Q: An arginine on one of the target's helices meets both chains of an antibody Fv. The target is a helix-turn-helix type 11 domain-containing protein from Halorubrum lacusprofundi.

Target sequence: MISDYEILTFMKQSDDTAFTPNEIADHFDLTNSAARRRLYNLVEDGKLGFKKPGHRTVLFWIAGDYSIDASET

Starting Fv: VH: EVQLVQSGAEVKKPGESLKISCQAFGYTFILFGIEWIRQMPGQGLEWIGLIFQLDSFINYNENFKGQATLSADKSSSTAYLQWSSLKASDTAMYFCARGYRPFLGGYGLEYWGQGTMVTVSS VL: DVVMTQTPLSLPVTPGEPASISCTSGQSLLDSDGNTYLHWYLQKPGQSPKLLIYKVSNRASGVPDRFSGSGSGTDFTLKISRVEAEDVGVYFCSQDLELQDTFGQGTKLEIK

Here is the predicted structure of the unmutated complex.
């Protein structure tokens, strides 16, 4: 079981500010499909922003006005 | 208001190819995945694949890789299913469908097209 | 490919009586996010399928409360507390874990 808190904490603590689905998948040992679903669900929840800089690339980052709370699962 | 309108019925011969369309209305097309499902006469539902245009994400049923091709045209809000080298066993009603929530949801398929009947016979 | 098995395949019922349909998956449908990706559809004769229940137990918009879903892991149940004539059709369970969907074979509900 991997909580939303764990994903968001990893993204906040990393030297990088933006992440691809593959980077999240590799870190948490998820399939690309599972990572994409997870990240887009967090976008829908208002916790992540995203941007498509090219046809084959999507990037995700912690939404500017969102604060991570350990009680969120 | 949300509506998926599919192209009309087709009669094909074995070996021919198929291209059917699913035009979306009432929402921002690229923000939602489109799934394709077929149903052979008198039988159950068989998933073909998913296309999510926003990040160019496509998944296929392994049984149909090499036969089915999913694509989409953002400017016309239309998803397409292509099927190469049809067989009589590909005779089926073909549906497109969209989930309730944007992106890659997981809330089931709330909106369905009306279906496109494809008959493949000698 | 996650195999979905429904029982029974044919379900004749008397109007006003309850009905129950079982769906078993070849693997757990619980994902790392704590969600269980199991859904139910009804296809009435001559129509496209209609979503009844999503994520095990959540009724879709406009679905009467006589429909309920339950279960966990690999074993799921759809219940109709009192069958009405309009409930005739084929019921399908489905899973979309990993965005690779599969459907059960269908259960044909008929009025006897």
């Amino acid at each position: 079981m991997i909580s939303d808190y764990e994903i968001l904490t990893f993204m906040k603590q990393s030297d990088d500010t933006a992440f691809t689905p593959n980077e999240i998948a590799d870190h948490f040992d998820l399939t690309n499909s599972a990572a994409r679903r997870r990240l887009y669900n967090l976008v829908e929840d208002g916790k992540l922003g995203f941007k498509k800089p090219g046809h084959r690339t999507v990037l995700f980052w912690i939404a500017g006005d969102y604060s991570i709370d350990a009680s969120e699962t | 208001e949300v509506q998926l309108v599919q192209s009309g019925a087709e009669v094909k011969k074995p070996g021919e190819s198929l291209k059917i369309s699913c035009q979306a209305f009432g929402y921002t097309f690229i923000l939602f995945g489109i799934e394709w499902i077929r149903q052979m006469p008198g039988q159950g539902l068989e998933w073909i694949g998913l296309i999510f245009q926003l990040d160019s994400f496509i998944n296929y049923n392994e049984n149909f890789k090499g036969q089915a091709t999913l694509s989409a045209d953002k400017s016309s809000s239309t998803a397409y299913l292509q099927w190469s080298s049809l067989k009589a066993s590909d005779t089926a009603m073909y549906f497109c469908a969209r989930g309730y929530r944007p992106f890659l949801g997981g809330y089931g398929l709330e909106y369905w097209g009306q279906g496109t009947m494809v008959t493949v016979s000698s | 490919d996650v195999v979905m098995t429904q029982t029974p395949l044919s379900l004749p019922v008397t109007p006003g009586e309850p009905a129950s349909i079982s769906c078993t998956s070849g693997q757990s449908l619980l994902d790392s996010d704590g969600n269980t990706y199991l859904h139910w559809y009804l296809q009435k004769p001559g129509q496209s399928p209609k979503l009844l229940i999503y994520k095990v137990s959540n009724r879709a918009s406009g679905v009467p409360d006589r429909f309920s879903g339950s279960g966990s892991g690999t074993d799921f149940t759809l219940k109709i507390s009192r069958v009405e004539a309009e409930d005739v059709g084929v019921y399908f369970c489905s899973q979309d874990l990993e965005l690779q969907d599969t459907f059960g074979q269908g259960t044909k509900l008929e009025i006897k």

How should I read the mutants?

A: That arginine is Arg37, numbering each chain sequentially. Structures and binding changes alike are computed, not measured. Each mutant is built on and compared with the best design so far.

Q: Heavy-chain Asn59 only grazes target Ser33. Summarise the consequence of N59D.

A: Reduced binding is predicted, with no reliable pose. So faint a contact does not explain the loss.

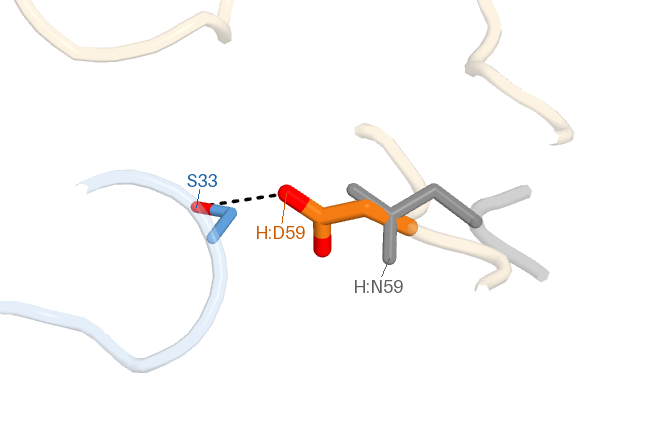
Heavy-chain N59D near target Ser33, with the old side chain gray, the new one orange and target residues blue. Only one of the repeated predictions is pictured each time, with dashes for its possible hydrogen bonds; a bond that most other predictions lack is treated as absent in the text.

Q: Heavy-chain Pro102 rests against target Glu44, and light-chain Glu98 touches and hydrogen-bonds to target Thr31. Could P102L+E98D cost some grip?

A: Yes, the predicted grip loosens. The new contacts are uncertain, and this pair alone cannot assign blame.

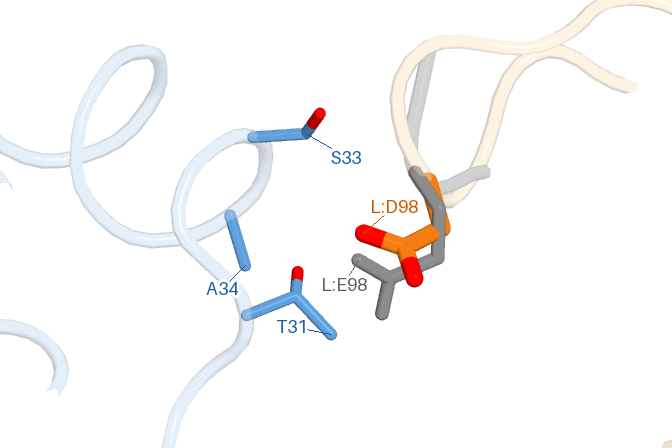
Light-chain E98D, overlaid on the earlier pose, with target Thr31, Ser33 and Ala34.

Q: Does light-chain E98D alone, at that Thr31 contact, improve or worsen binding?

A: Neither; it looks neutral in the model and is not kept. The shorter acid preserves both interactions with Thr31, which suggests that P102L causes the preceding loss.

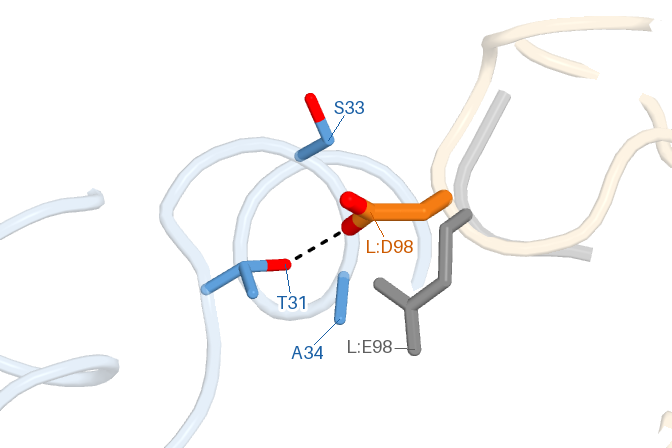
Light-chain E98D with target Thr31, Ser33 and Ala34.

Q: Light-chain Leu99, in CDR-L3, lies against target Ser33 and Arg37. What is the consequence of L99G?

A: Greatly reduced predicted binding, without a dependable pose. Glycine probably removes the packing surface and makes the loop more flexible.

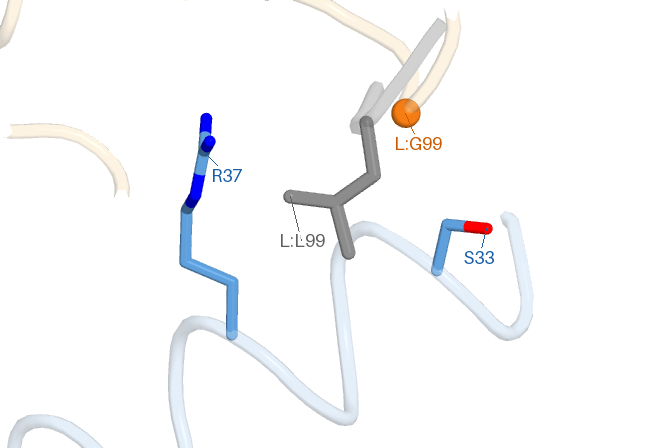
Light-chain L99G, overlaid on the earlier pose, with target Ser33 and Arg37.

Q: Heavy-chain Ser56 hydrogen-bonds to the target's Lys52 and His55 backbone, while heavy-chain Phe103 covers target Tyr40, Val43, Glu44 and Phe50. Could S56E+F103Y weaken the hold?

A: Yes, the modelled hold weakens, and the pose is unresolved. A hydroxyl may suit that largely hydrophobic patch poorly, but this mutant does not separate the substitutions.

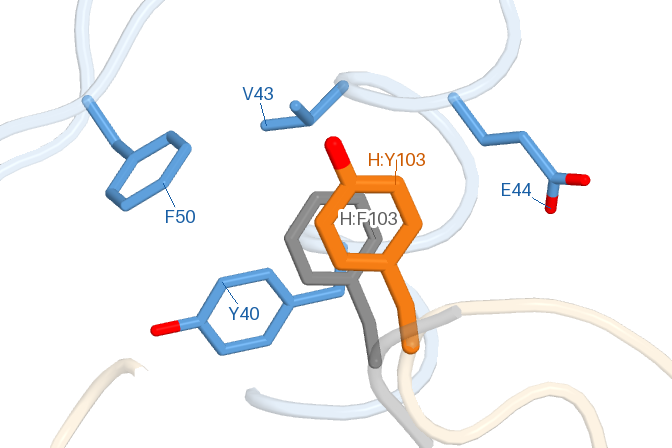
Heavy-chain F103Y with target Tyr40, Val43, Glu44 and Phe50.

Q: Heavy-chain Leu104 contacts target Arg36 and Tyr40, with a backbone hydrogen bond to Arg37. Changing it alongside heavy-chain Ser56, the Lys52 partner, does S56T+L104I improve or worsen binding?

A: It worsens predicted binding and leaves the contacts unclear. Both new side chains branch next to the backbone, so either might strain its loop.

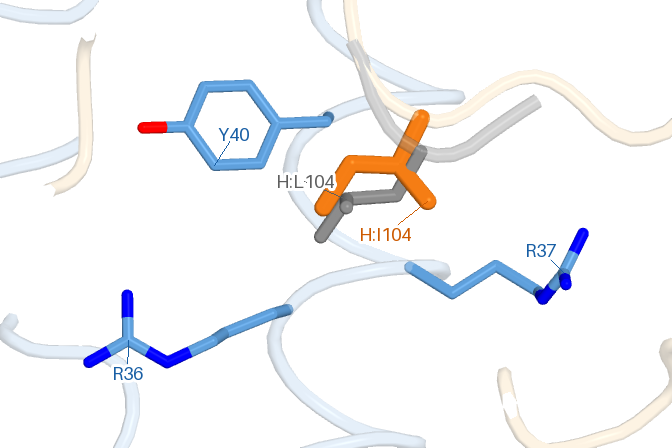
Heavy-chain L104I with target Arg36, Arg37 and Tyr40.

Q: Summarise heavy-chain P102L+L104Y, which changes the CDR-H3 residues lying against target Glu44, Arg36 and Tyr40.

A: Sharply reduced binding is expected, with no trustworthy pose. Losing proline's rigidity, adding a bulky ring, or both could spoil the loop's fit along the helix.

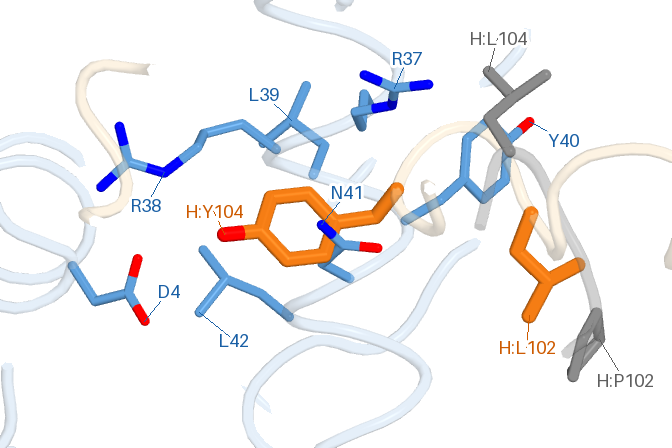
Heavy-chain P102L+L104Y, overlaid on the earlier pose, with target residues including Arg37, Tyr40 and Asn41.

Q: Light-chain Gly34, in CDR-L1, just brushes target Met1. Could G34R cost some grip?

A: Yes, the computed grip loosens. No clear pose shows why, though the loop may need glycine's small size or backbone freedom.

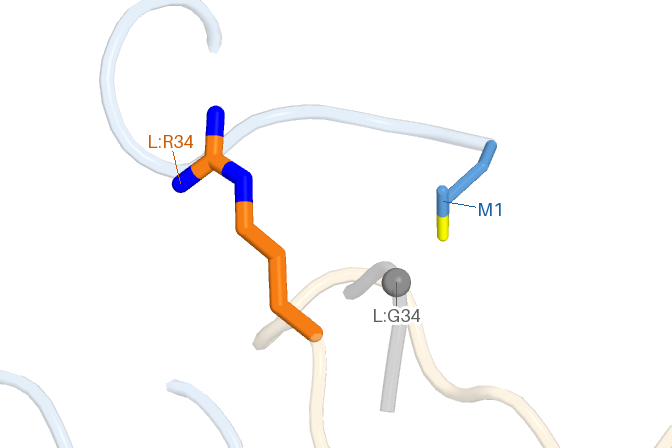
Light-chain G34R with target Met1.

Q: Back at light-chain Leu99, against target Ser33 and Arg37, does L99H help or hurt?

A: It hurts predicted binding badly. Histidine's placement is uncertain, but a flat, polar ring seems a poor substitute for leucine's branched hydrocarbon.

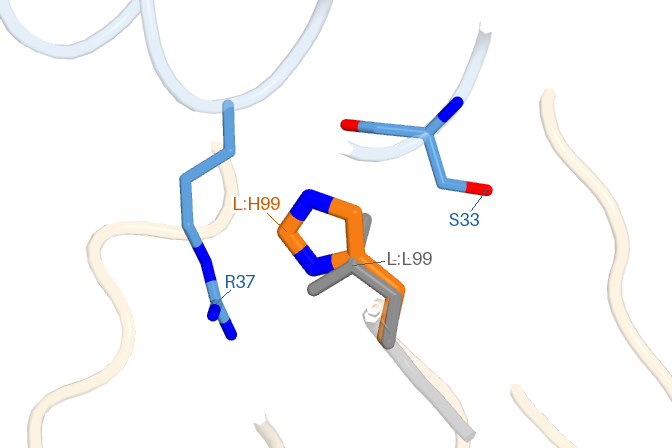
Light-chain L99H, overlaid on the earlier pose, with target Ser33 and Arg37.

Q: Heavy-chain Phe57, in CDR-H2, leans on target Arg36. What follows from F57E?

A: Much weaker predicted binding, and no settled pose. An acid beside arginine sounds attractive, but the ring's broad packing surface probably matters more, and heavy-chain Asp55 already pairs with that charge.

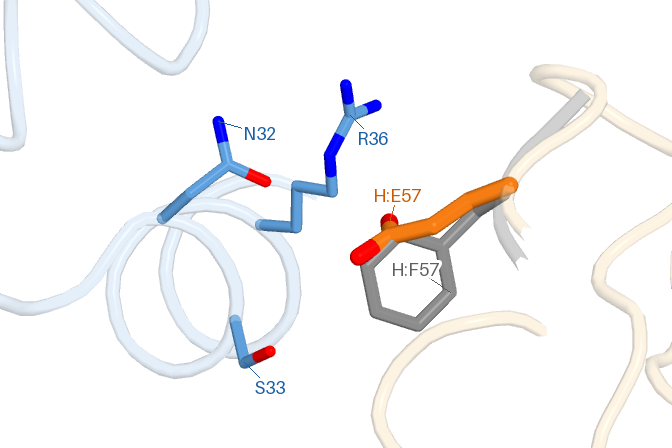
Heavy-chain F57E, overlaid on the earlier pose, with target Asn32, Ser33 and Arg36.

Q: Could heavy-chain L104D, replacing the leucine against target Arg36 and Tyr40, loosen the grip?

A: Yes, severely in the model, which cannot place it reliably. Aspartate likely sacrifices hydrophobic contact and puts a charge where shedding water is costly.

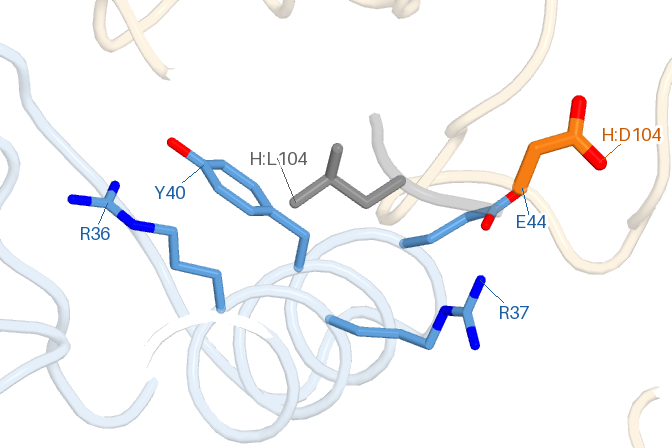
Heavy-chain L104D, overlaid on the earlier pose, with target Arg36, Arg37, Tyr40 and Glu44.

Q: Heavy-chain Phe52 sits against target Tyr40. Can you tell me whether F52K improves or worsens binding?

A: It is predicted to worsen it greatly. The new geometry is unknown, but a flexible, charged lysine presumably cannot replace contact between two aromatic rings.

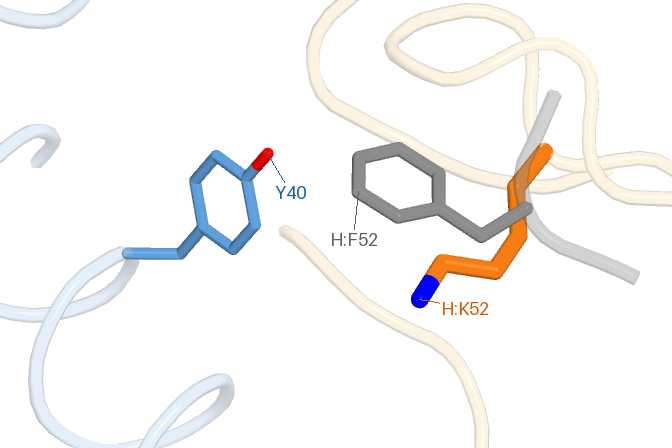
Heavy-chain F52K with target Tyr40.

Q: Heavy-chain Arg101 presses against target Glu44 and forms a salt bridge with it. Summarise the effect of R101Q.

A: Strongly reduced computed binding, with no firm pose. Glutamine can hydrogen-bond but is uncharged, so the lost salt bridge is the likely cause.

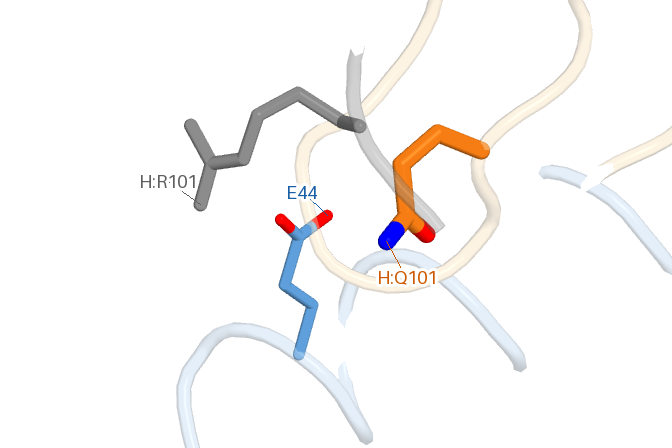
Heavy-chain R101Q, overlaid on the earlier pose, with target Glu44.

Q: Heavy-chain Leu54 touches target Phe50. Light-chain Ser32 lies against target Ile2, pairs with it backbone to backbone, and hydrogen-bonds to target Arg38. Could L54A+S32R cost some grip?

A: No, the predicted grip tightens, making this the best design so far. Ala54 still touches Phe50. Arg32 gives up the Arg38 bond but keeps both Ile2 interactions, while reaching target Leu30 and hydrogen-bonding to target Asp29's backbone. That longer reach may explain the gain, though neither substitution is tested alone. Both carry forward.

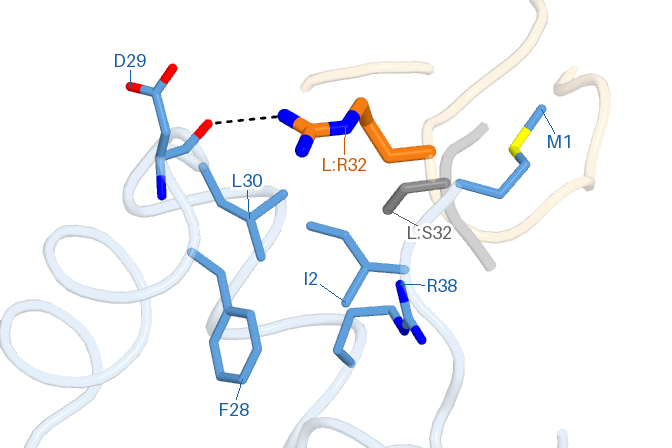
Light-chain S32R with target Met1, Ile2, Phe28, Asp29, Leu30 and Arg38.

Q: On that design, does light-chain L99F, replacing the leucine against target Ser33 and Arg37, improve or worsen binding?

A: It worsens modelled binding greatly and yields no convincing pose. Phenylalanine is hydrophobic too, so together with glycine and histidine it suggests that leucine's size and shape matter.

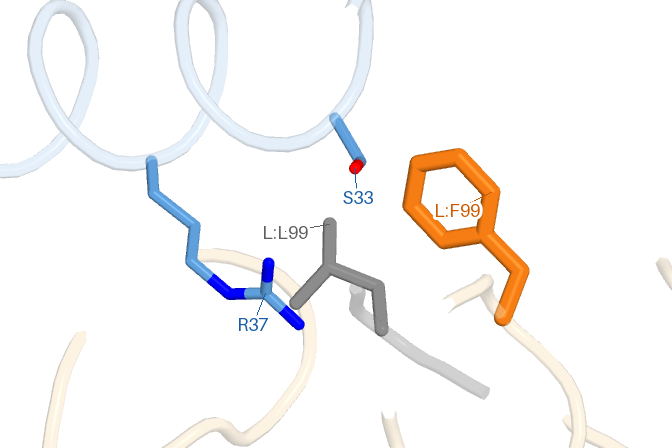
Light-chain L99F with target Ser33 and Arg37.

Q: In the best design so far, heavy-chain Ser56 hydrogen-bonds to target Lys52. Summarise the consequence of S56E alone.

A: Enhanced binding is predicted, and the substitution is kept. Glu56 lies against target Lys52 and His55 and hydrogen-bonds to the histidine. Neighbouring heavy-chain Asp55 gains a salt bridge and a backbone hydrogen bond to Lys52, so the acidic pair seems to suit this basic patch. That casts suspicion on F103Y in the earlier pairing, although the background differs.

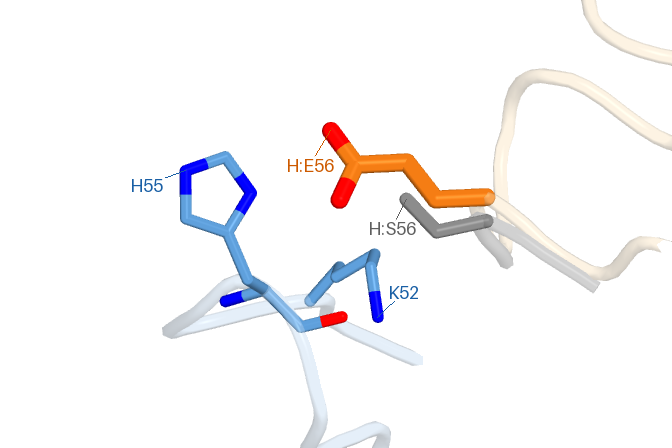
Heavy-chain S56E with target Lys52 and His55.

Q: Which design comes out best overall?

A: The one with heavy-chain L54A+S56E and light-chain S32R. It is predicted to bind far better than the start, with moderate confidence in its interface.

Its sequence: VH: EVQLVQSGAEVKKPGESLKISCQAFGYTFILFGIEWIRQMPGQGLEWIGLIFQADEFINYNENFKGQATLSADKSSSTAYLQWSSLKASDTAMYFCARGYRPFLGGYGLEYWGQGTMVTVSS VL: DVVMTQTPLSLPVTPGEPASISCTSGQSLLDRDGNTYLHWYLQKPGQSPKLLIYKVSNRASGVPDRFSGSGSGTDFTLKISRVEAEDVGVYFCSQDLELQDTFGQGTKLEIK

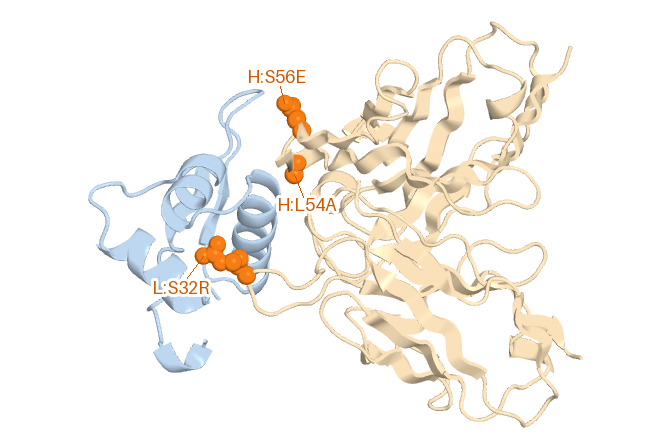
The whole final complex, with the target pale blue, the binder pale orange and side chains that differ from the start as orange spheres.

Q: What does this target want from a binder?

A: The predictions favor hydrophobic side chains along the target helix bearing Arg36 and Tyr40: heavy-chain Phe52, Phe57, Leu104 and probably Phe103, with Pro102 likely shaping CDR-H3. Light-chain position 99 favors leucine against target Ser33 and Arg37.

Complementary charges surround that core. Heavy-chain Arg101 meets target Glu44, heavy-chain Asp55 meets target Arg36 and Lys52, and light-chain Asp96 meets target Arg37, though neither aspartate is varied. At the target's loops, the predictions favor heavy-chain Glu56 and, in combination with heavy-chain Ala54, light-chain Arg32. Either acid serves at light-chain position 98.

They disfavor replacing the core's hydrophobic residues with charges, neutralising heavy-chain Arg101, putting glycine or a ring at light-chain position 99, and introducing heavy-chain Asp59 or light-chain Arg34 at the fringe.